Researcher: How can a small helical binder cover a site where greasy side chains lie among amides and acids, which are costly to bury without polar partners? The target is a CDI immunity protein domain-containing protein from Bacillales, or possibly one domain of it.

Target sequence: MLREEHFPVVAFFNAITDDSFVNMVQHLSTGVGYGINDVDCTFPNDLEPDEEPFHGVLFALHDDEVIVDYQTFYYYLEQACNTYITEYPQDKKPISEVLRKVIEKYRLAN

Starting minibinder, 74 residues: PPKRLDVAEFVAQLREARRRGAAPPPPSPEYTRESLLLYQILMRREINQAPTPERRALAERAYEEAKRLFRALQ

Modelled complex:
């Protein structure tokens, strides 16, 4: 079920082609933004010095933007990864390692 | 009654359609505005990763139908 307030997050994770998915996960796991077409994921460290700082992770689709906390970010990332692994089970181990590193990086509850 | 796209179910159907060499499941005229946008995003993804011109054309037709339905809601 889509949550309207998180629509840009859902749009982002469903816009990624299969051959780019692991690379995208690796970028996000290190707090590095990723963008495709009209959908972007931005972290605070991606900002130019003159941009307004924020806390969390920014997802944007055109003018529709949402900032989510790291726990919510992880929820959607994990769901996207689980869907990908269903089709590409050979990538389960490397993706699981990256997800564990995200939990450690942001000290998330699992 | 408006219909919401179930992402997990649709992605599984899309994977099965790919496996069979079939067209993507068509967009529903009952989809909400947000579901039609998400459908278009998924079809753009299919277009970008299509392995043949024939597979690309199938995804392009589904994409264009979803755009038509979306405009009809405006």
């Amino acid at each position: 079920m889509l949550r309207e307030e998180h629509f840009p997050v859902v749009a982002f994770f469903n816009a990624i082609t299969d051959d780019s998915f692991v690379n995208m996960v690796q970028h996000l796991s290190t707090g590095v933004g990723y963008g495709i077409n009209d959908v972007d994921c931005t972290f605070p460290n991606d900002l130019e010095p003159d941009e307004e700082p924020f806390h969390g992770v920014l997802f944007a689709l055109h003018d529709d933007e949402v900032i989510v906390d790291y726990q919510t970010f992880y929820y959607y990332l994990e769901q996207a990864c689980n869907t990908y692994i269903t089709e590409y089970p050979q990538d389960k181990k490397p993706i699981s390692e990256v997800l564990r590193k995200v939990i450690e990086k942001y000290r998330l509850a699992n | 009654p408006p219909k919401r796209l179930d992402v997990a179910e649709f992605v599984a159907q899309l994977r099965e359609a790919r496996r069979r060499g079939a067209a993507p499941p068509p967009p529903s005229p009952e989809y909400t505005r947000e579901s039609l946008l998400l459908y278009q995003i998924l079809m753009r993804r299919e277009i970008n990763q299509a392995p043949t011109p024939e597979r690309r054309a199938l995804a392009e037709r589904a994409y264009e139908e979803a755009k038509r339905l979306f405009r009809a809601l405006q």

Modeller: The structures and outcomes here are computed predictions, not measurements, and real binding may differ. The binder's second helix lies along target Phe7, Val10, Ala11 and the stretch from Asn14 to Asp18, while its first helix reaches target Glu87. Each variant is made from, and compared with, the best design so far, called the reference.

Researcher: R4M/Q49M changes binder Arg4, a loop residue salt-bridged to target Glu4, and Gln49 in helix 2, which touches target Thr17 and hydrogen-bonds to the Asp18 backbone. True or false: it binds less well than the start.

Modeller: True, as predicted, so the start remains the reference. Met4 meets target Leu2, and Met49 rests on target Thr17 and Asp18. These contacts probably fail to repay the lost polar bonds.

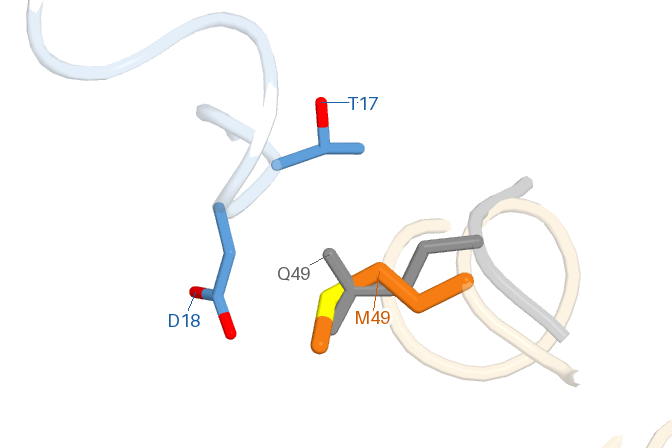
Q49M beside target Thr17 and Asp18, with the old side chain gray, the new one orange and target residues blue. The close-ups each come from a single predicted structure, whose polar contacts are dashed; the discussion ignores those that don't recur across predictions.

Researcher: In V11N/R44Q, Val11 of helix 1 only grazes target Asn14 and Thr83, and Arg44 of helix 2 grazes target Asn37. Is the pair harmful or helpful?

Modeller: Very helpful in the prediction, and it becomes the reference. Asn11 hydrogen-bonds to target Asn14, and Gln44 settles against target Asn37. Amides plausibly suit these amide neighbours, though either change could supply the gain.

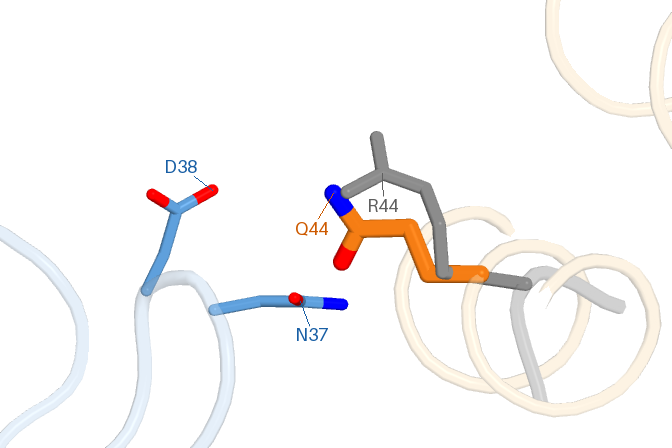
R44Q beside target Asn37 and Asp38.

Researcher: L38F/R45Y alters helix 2, where Leu38 touches target Phe7, and Arg45 hydrogen-bonds to the target's Asn14 backbone while lying along Ala15, Ile16 and Thr17. How does engagement change?

Modeller: It is predicted to weaken sharply, and the reference stays. The binder has no reliable placement, so I can only suspect that the rigid rings fit poorly or that the arginine's bond is missed.

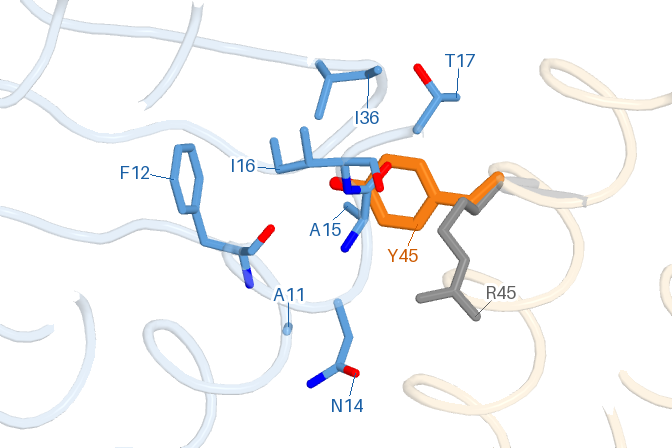
R45Y laid onto the reference's pose, near target Asn14, Ala15, Ile16 and Thr17.

Researcher: N11V/T32D replaces Asn11, the partner of target Asn14, and Thr32, a loop residue without lasting target contact. Is this a stronger binder or a weaker one?

Modeller: A much weaker one, by prediction, so neither change is kept. Val11 merely brushes target Asn14 and Thr83, while binder Gln44 leaves target Asn37 and binder Arg45 loses its backbone bond. This suggests that Asn11 matters, although Asp32 may share the blame.

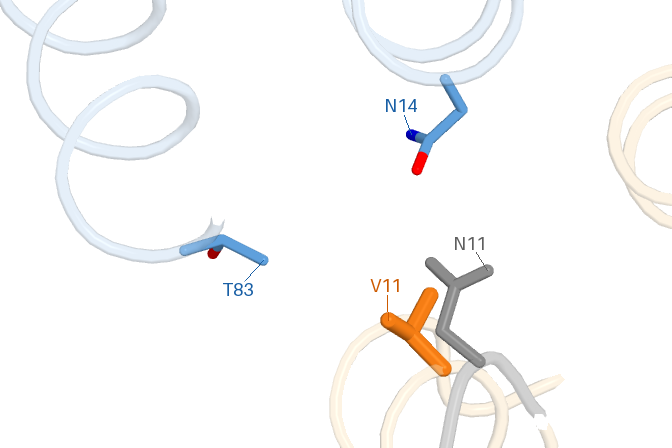
N11V beside target Asn14 and Thr83.

Researcher: I41T/R45S changes Ile41 in helix 2, which covers target Ala11 and Ala15, and Arg45, which follows target Asn14 to Thr17. A gain or a loss?

Modeller: Seemingly a large loss in predicted binding, and it is set aside. No dependable arrangement emerges. Small hydroxyl side chains probably offer too little nonpolar surface and too little reach.

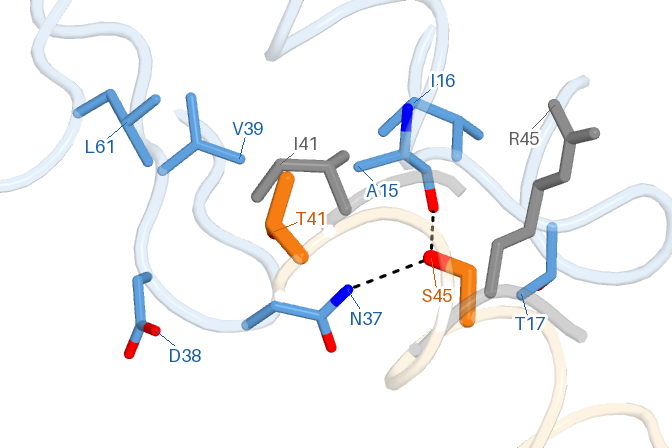
I41T/R45S with target Ala15, Ile16, Thr17, Val39 and Leu61.

Researcher: Q44L/R45I replaces Gln44, against target Asn37, and Arg45, bonded to the target backbone. True or false: it falls short of the reference.

Modeller: True, by a wide predicted margin, so it is dropped. The binder's position is again uncertain. Neither new side chain can hydrogen-bond, which may make them poor partners for this polar patch.

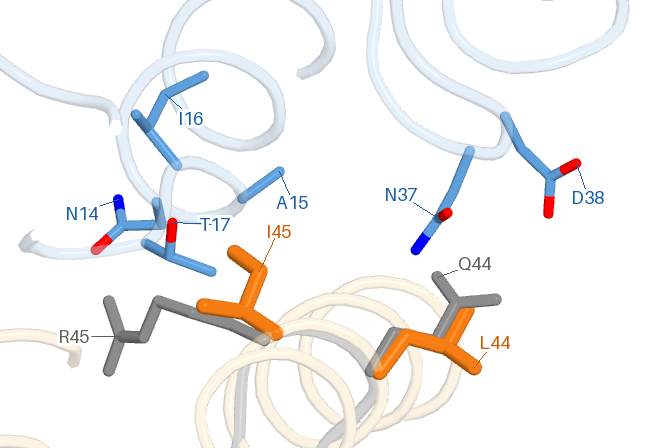
Q44L/R45I laid onto the reference's pose, near target Asn14 to Thr17, Asn37 and Asp38.

Researcher: T32S/F70L changes loop residue Thr32 and Phe70 in helix 3, neither in steady touch with the target. Harmful or helpful?

Modeller: Helpful, the prediction suggests, and this is the new reference. Ser32 and Leu70 also make no steady contact, so the contacts do not explain the gain.

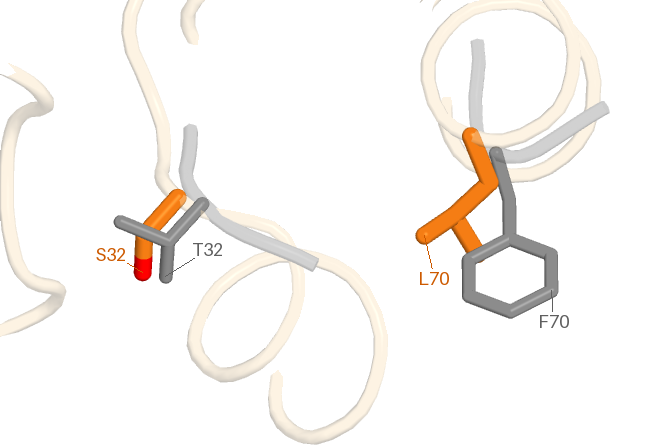
T32S/F70L, with no target residue near enough to draw.

Researcher: K3E/F10L alters loop residue Lys3 and Phe10 in helix 1, both without regular target partners. What happens to engagement?

Modeller: Predicted engagement is about unchanged, and the reference stands. Neither Glu3 nor Leu10 finds a target partner, which may be why even a charge reversal is tolerated.

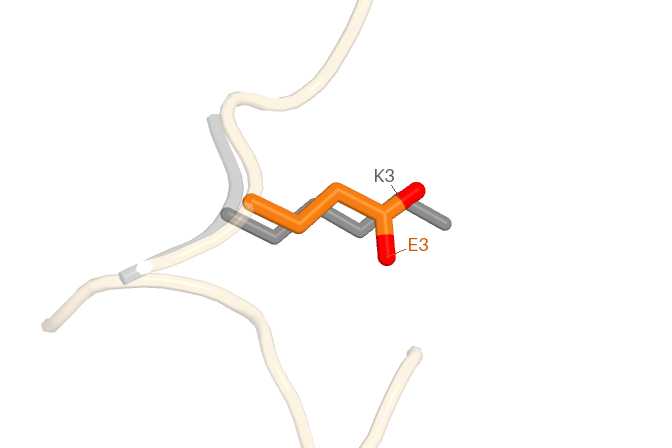
K3E, with no target residue close enough to show.

Researcher: R18H/L42N changes Arg18 in helix 1, now without a stable target contact, and Leu42 in helix 2, which rests on target Asn14. Stronger or weaker?

Modeller: Weaker, as modelled, and it is not retained. Asn42 hydrogen-bonds to target Asn14, and binder Arg33 gains a salt bridge to target Asp64. A new hydrogen bond may not repay the cost of stripping water from an amide and losing leucine's packing.

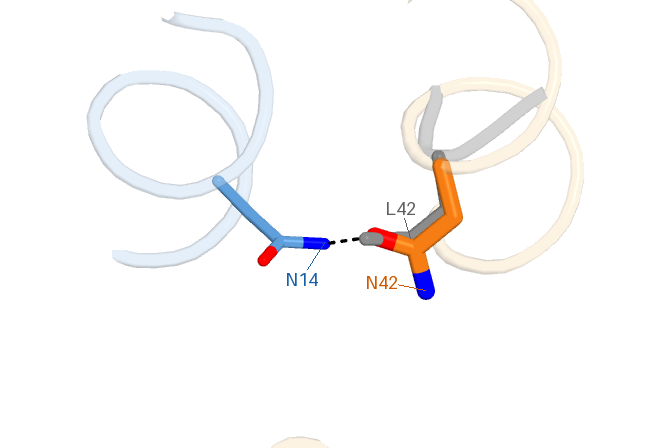
L42N beside target Asn14.

Researcher: I41V/L42I reshapes Ile41, over target Ala11 and Ala15, and Leu42, on target Asn14. Do you expect a gain or a loss?

Modeller: A predicted gain, and both changes enter the reference. Val41 keeps the alanines and adds target Leu61, while Ile42 holds target Asn14. Binder Arg33 pairs with target Asp64, and binder Leu38 reaches target Ala11. The reshaped face may let the helix seat more snugly.

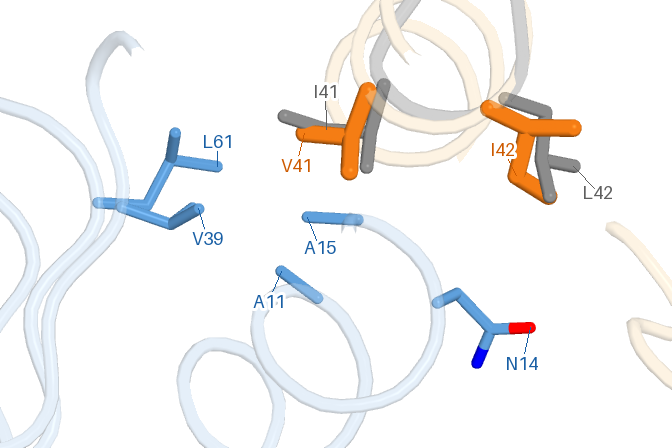
I41V/L42I among target Ala11, Asn14, Ala15, Val39 and Leu61.

Researcher: R15N/I42N replaces Arg15 in helix 1, salt-bridged to target Glu87, and Ile42, against target Asn14. True or false: binding suffers.

Modeller: True, it is expected to bind less well, so the reference holds. Asn15 loses target Glu87 and Asn42 scarcely reaches target Asn14, while binder Arg45 shifts toward target Asp18. Both variants with Asn42 fare worse, hinting that a nonpolar side chain belongs there, though neither isolates it.

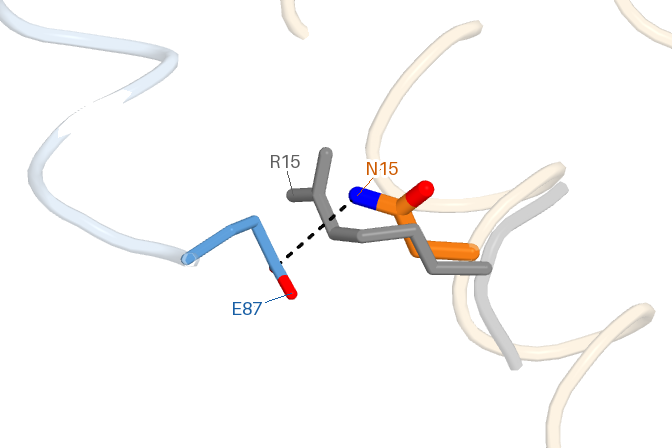
R15N beside target Glu87.

Researcher: A8E/A23P changes Ala8 in helix 1 and loop residue Ala23, neither with a persistent target contact. Does it harm or help?

Modeller: Apparently neither, in the prediction, and it is not adopted. Binder Val41 adds target Val39, but Glu8 and Pro23 stay off the interface, which probably explains the indifference.

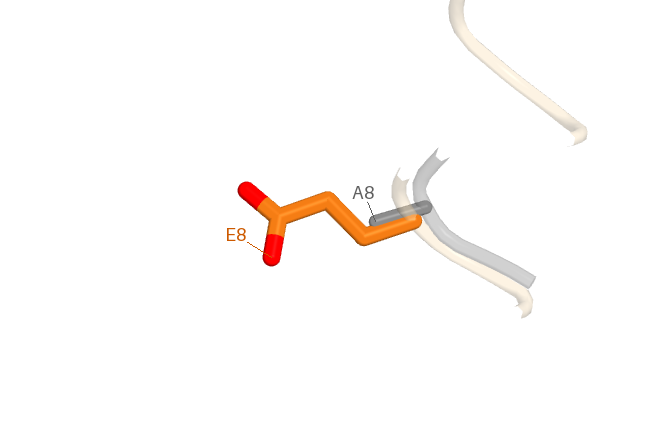
A8E, with no target residue within drawing range.

Researcher: R4N/V41Y replaces Arg4, paired with target Glu4, and Val41, nestled against target Ala11, Ala15 and Leu61. How does engagement respond?

Modeller: Computed engagement weakens greatly, and the reference stays. Asn4 has no steady partner. Tyr41 touches target Phe7 and Leu61 but leaves both alanines, and binder Arg33 loses its salt bridge. The ring is probably too bulky for the helix to sit as before.

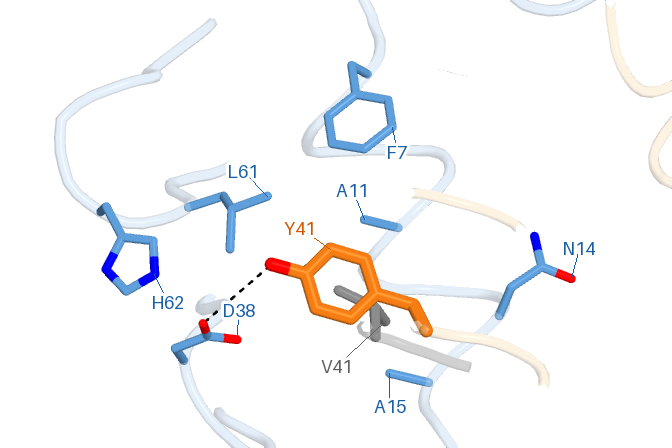
V41Y among target Phe7, Ala11, Ala15 and Leu61.

Researcher: R4L/V41L puts leucine at those same positions, facing target Glu4 and the alanine patch. Is it stronger than the reference, or weaker?

Modeller: Far weaker, by prediction, and it is discarded. Leu4 makes no lasting contact, and Leu41 keeps target Ala11 and Leu61 but loses Ala15. Binder Arg33 and Leu37 also lose their partners. Valine and isoleucine branch next to the backbone and leucine farther out, so shape may matter as much as greasiness.

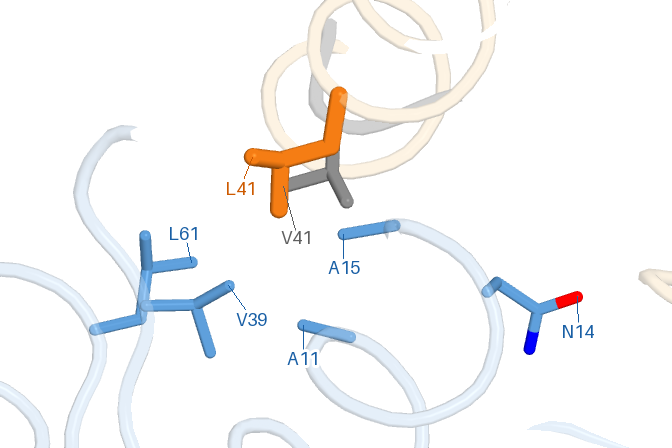
V41L among target Ala11, Asn14, Ala15, Val39 and Leu61.

Researcher: A23P/Q40M alters loop residue Ala23 and Gln40 in helix 2, neither holding on to the target. Gain or loss?

Modeller: Seemingly a wash for predicted binding, so nothing carries forward. Pro23 and Met40 likewise lack steady contacts, so the binding face is presumably undisturbed.

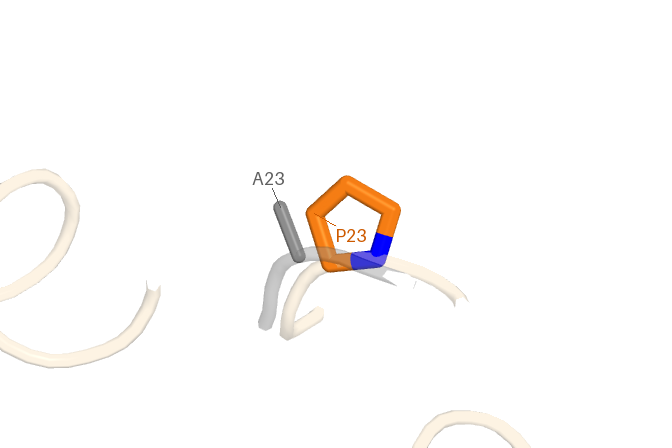
A23P, with no target residue near enough to appear.

Researcher: R15M/E34G replaces Arg15, paired with target Glu87, and Glu34 in helix 2, which touches target Phe7 near the like-charged target Glu4. True or false: it no longer matches the reference.

Modeller: True, modelled binding is poorer, and it is rejected. Met15 touches target Glu87 without a salt bridge, and Gly34 hardly reaches target Glu4 or Phe7. Lost pairing, lost packing or glycine's loosening of the helix could outweigh any relief from repulsion.

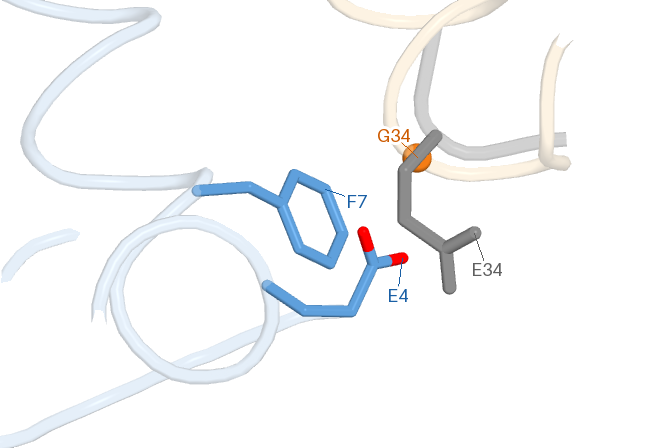
E34G beside target Glu4 and Phe7.

Researcher: R4K/E34V changes Arg4, bridged to target Glu4, and Glu34, on target Phe7. Is that harmful or helpful?

Modeller: Neither, as far as predicted, and the reference remains. Lys4 holds no steady contact, and Val34 keeps target Phe7, although binder Leu37 loses it. Either the salt bridge is worth little, or removing the repulsion offsets its loss.

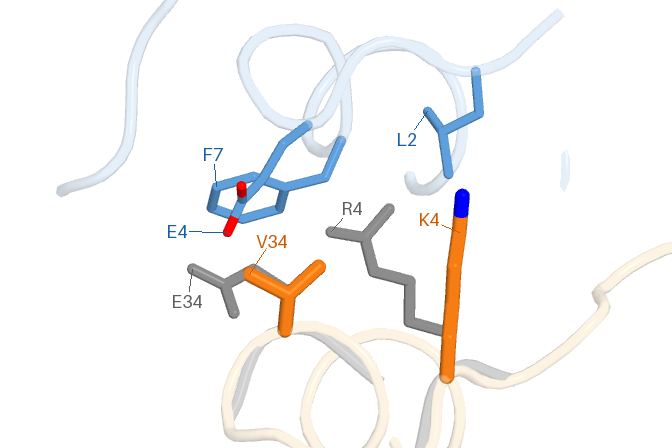
R4K/E34V near target Leu2, Glu4 and Phe7.

Researcher: R4T/V7E replaces Arg4, the partner of target Glu4, and Val7 in helix 1, which skims target Val10 and Asn14. How would that affect engagement?

Modeller: It leaves predicted engagement much the same and is not kept. Thr4 touches target Leu2, Glu7 hydrogen-bonds to target Asn14, and binder Leu38 also meets that asparagine. These contacts may balance the missing salt bridge.

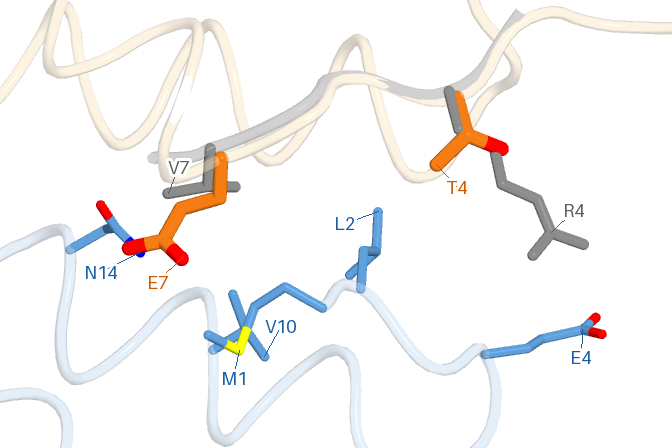
R4T/V7E near target Leu2, Glu4, Val10 and Asn14.

Researcher: E34D/R45S shortens Glu34, on target Phe7, and Arg45, which spans the target from the Asn14 backbone to Thr17. A stronger binder or a weaker one?

Modeller: A far weaker one in the prediction, so the reference stands. Asp34 still touches target Phe7, but Ser45 retains only target Ala15. Every variant replacing Arg45 does much worse, which points to the arginine, though each carries a second change.

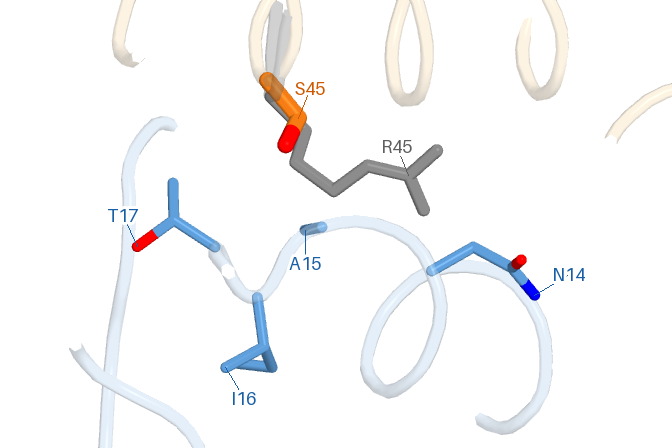
R45S beside target Asn14, Ala15, Ile16 and Thr17.

Researcher: Which design comes out best overall?

Modeller: The one carrying V11N/T32S/I41V/L42I/R44Q/F70L. It is predicted to bind far better than the start, with a confidently modelled interface.

Its sequence: PPKRLDVAEFNAQLREARRRGAAPPPPSPEYSRESLLLYQVIMQREINQAPTPERRALAERAYEEAKRLLRALQ

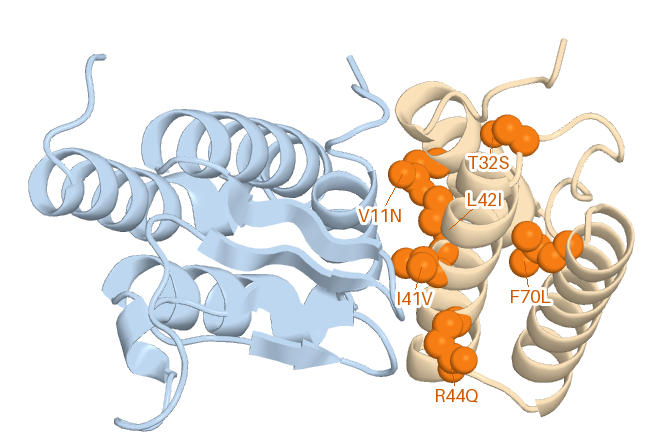
The whole final complex, with the target pale blue, the binder pale orange and side chains that differ from the start as orange spheres.

Researcher: What does this target want from a binder?

Modeller: Since the changes come in pairs, individual roles are inferences. The predictions favor a compact aliphatic face on helix 2, with binder Leu37 and Leu38 on target Phe7, a small branched residue such as Val41 over target Ala11, Ala15 and Leu61, and nonpolar Ile42 against target Asn14.

Around that face they favor polar side chains with the right reach. Binder Arg45 has the strongest support, lying along target Ala15 to Thr17 and bonding to the backbone. Binder amides Asn11 and Gln44 suit target Asn14 and Asn37, and Gln49 suits the backbone of target Asp18. Binder Arg15 and Arg33 complement target Glu87 and Asp64, while position 4 appears more forgiving.

The predictions argue against replacing binder Arg45, placing tyrosine or leucine at 41, putting asparagine at 42, or giving up the polar partnerships at 11 and 15.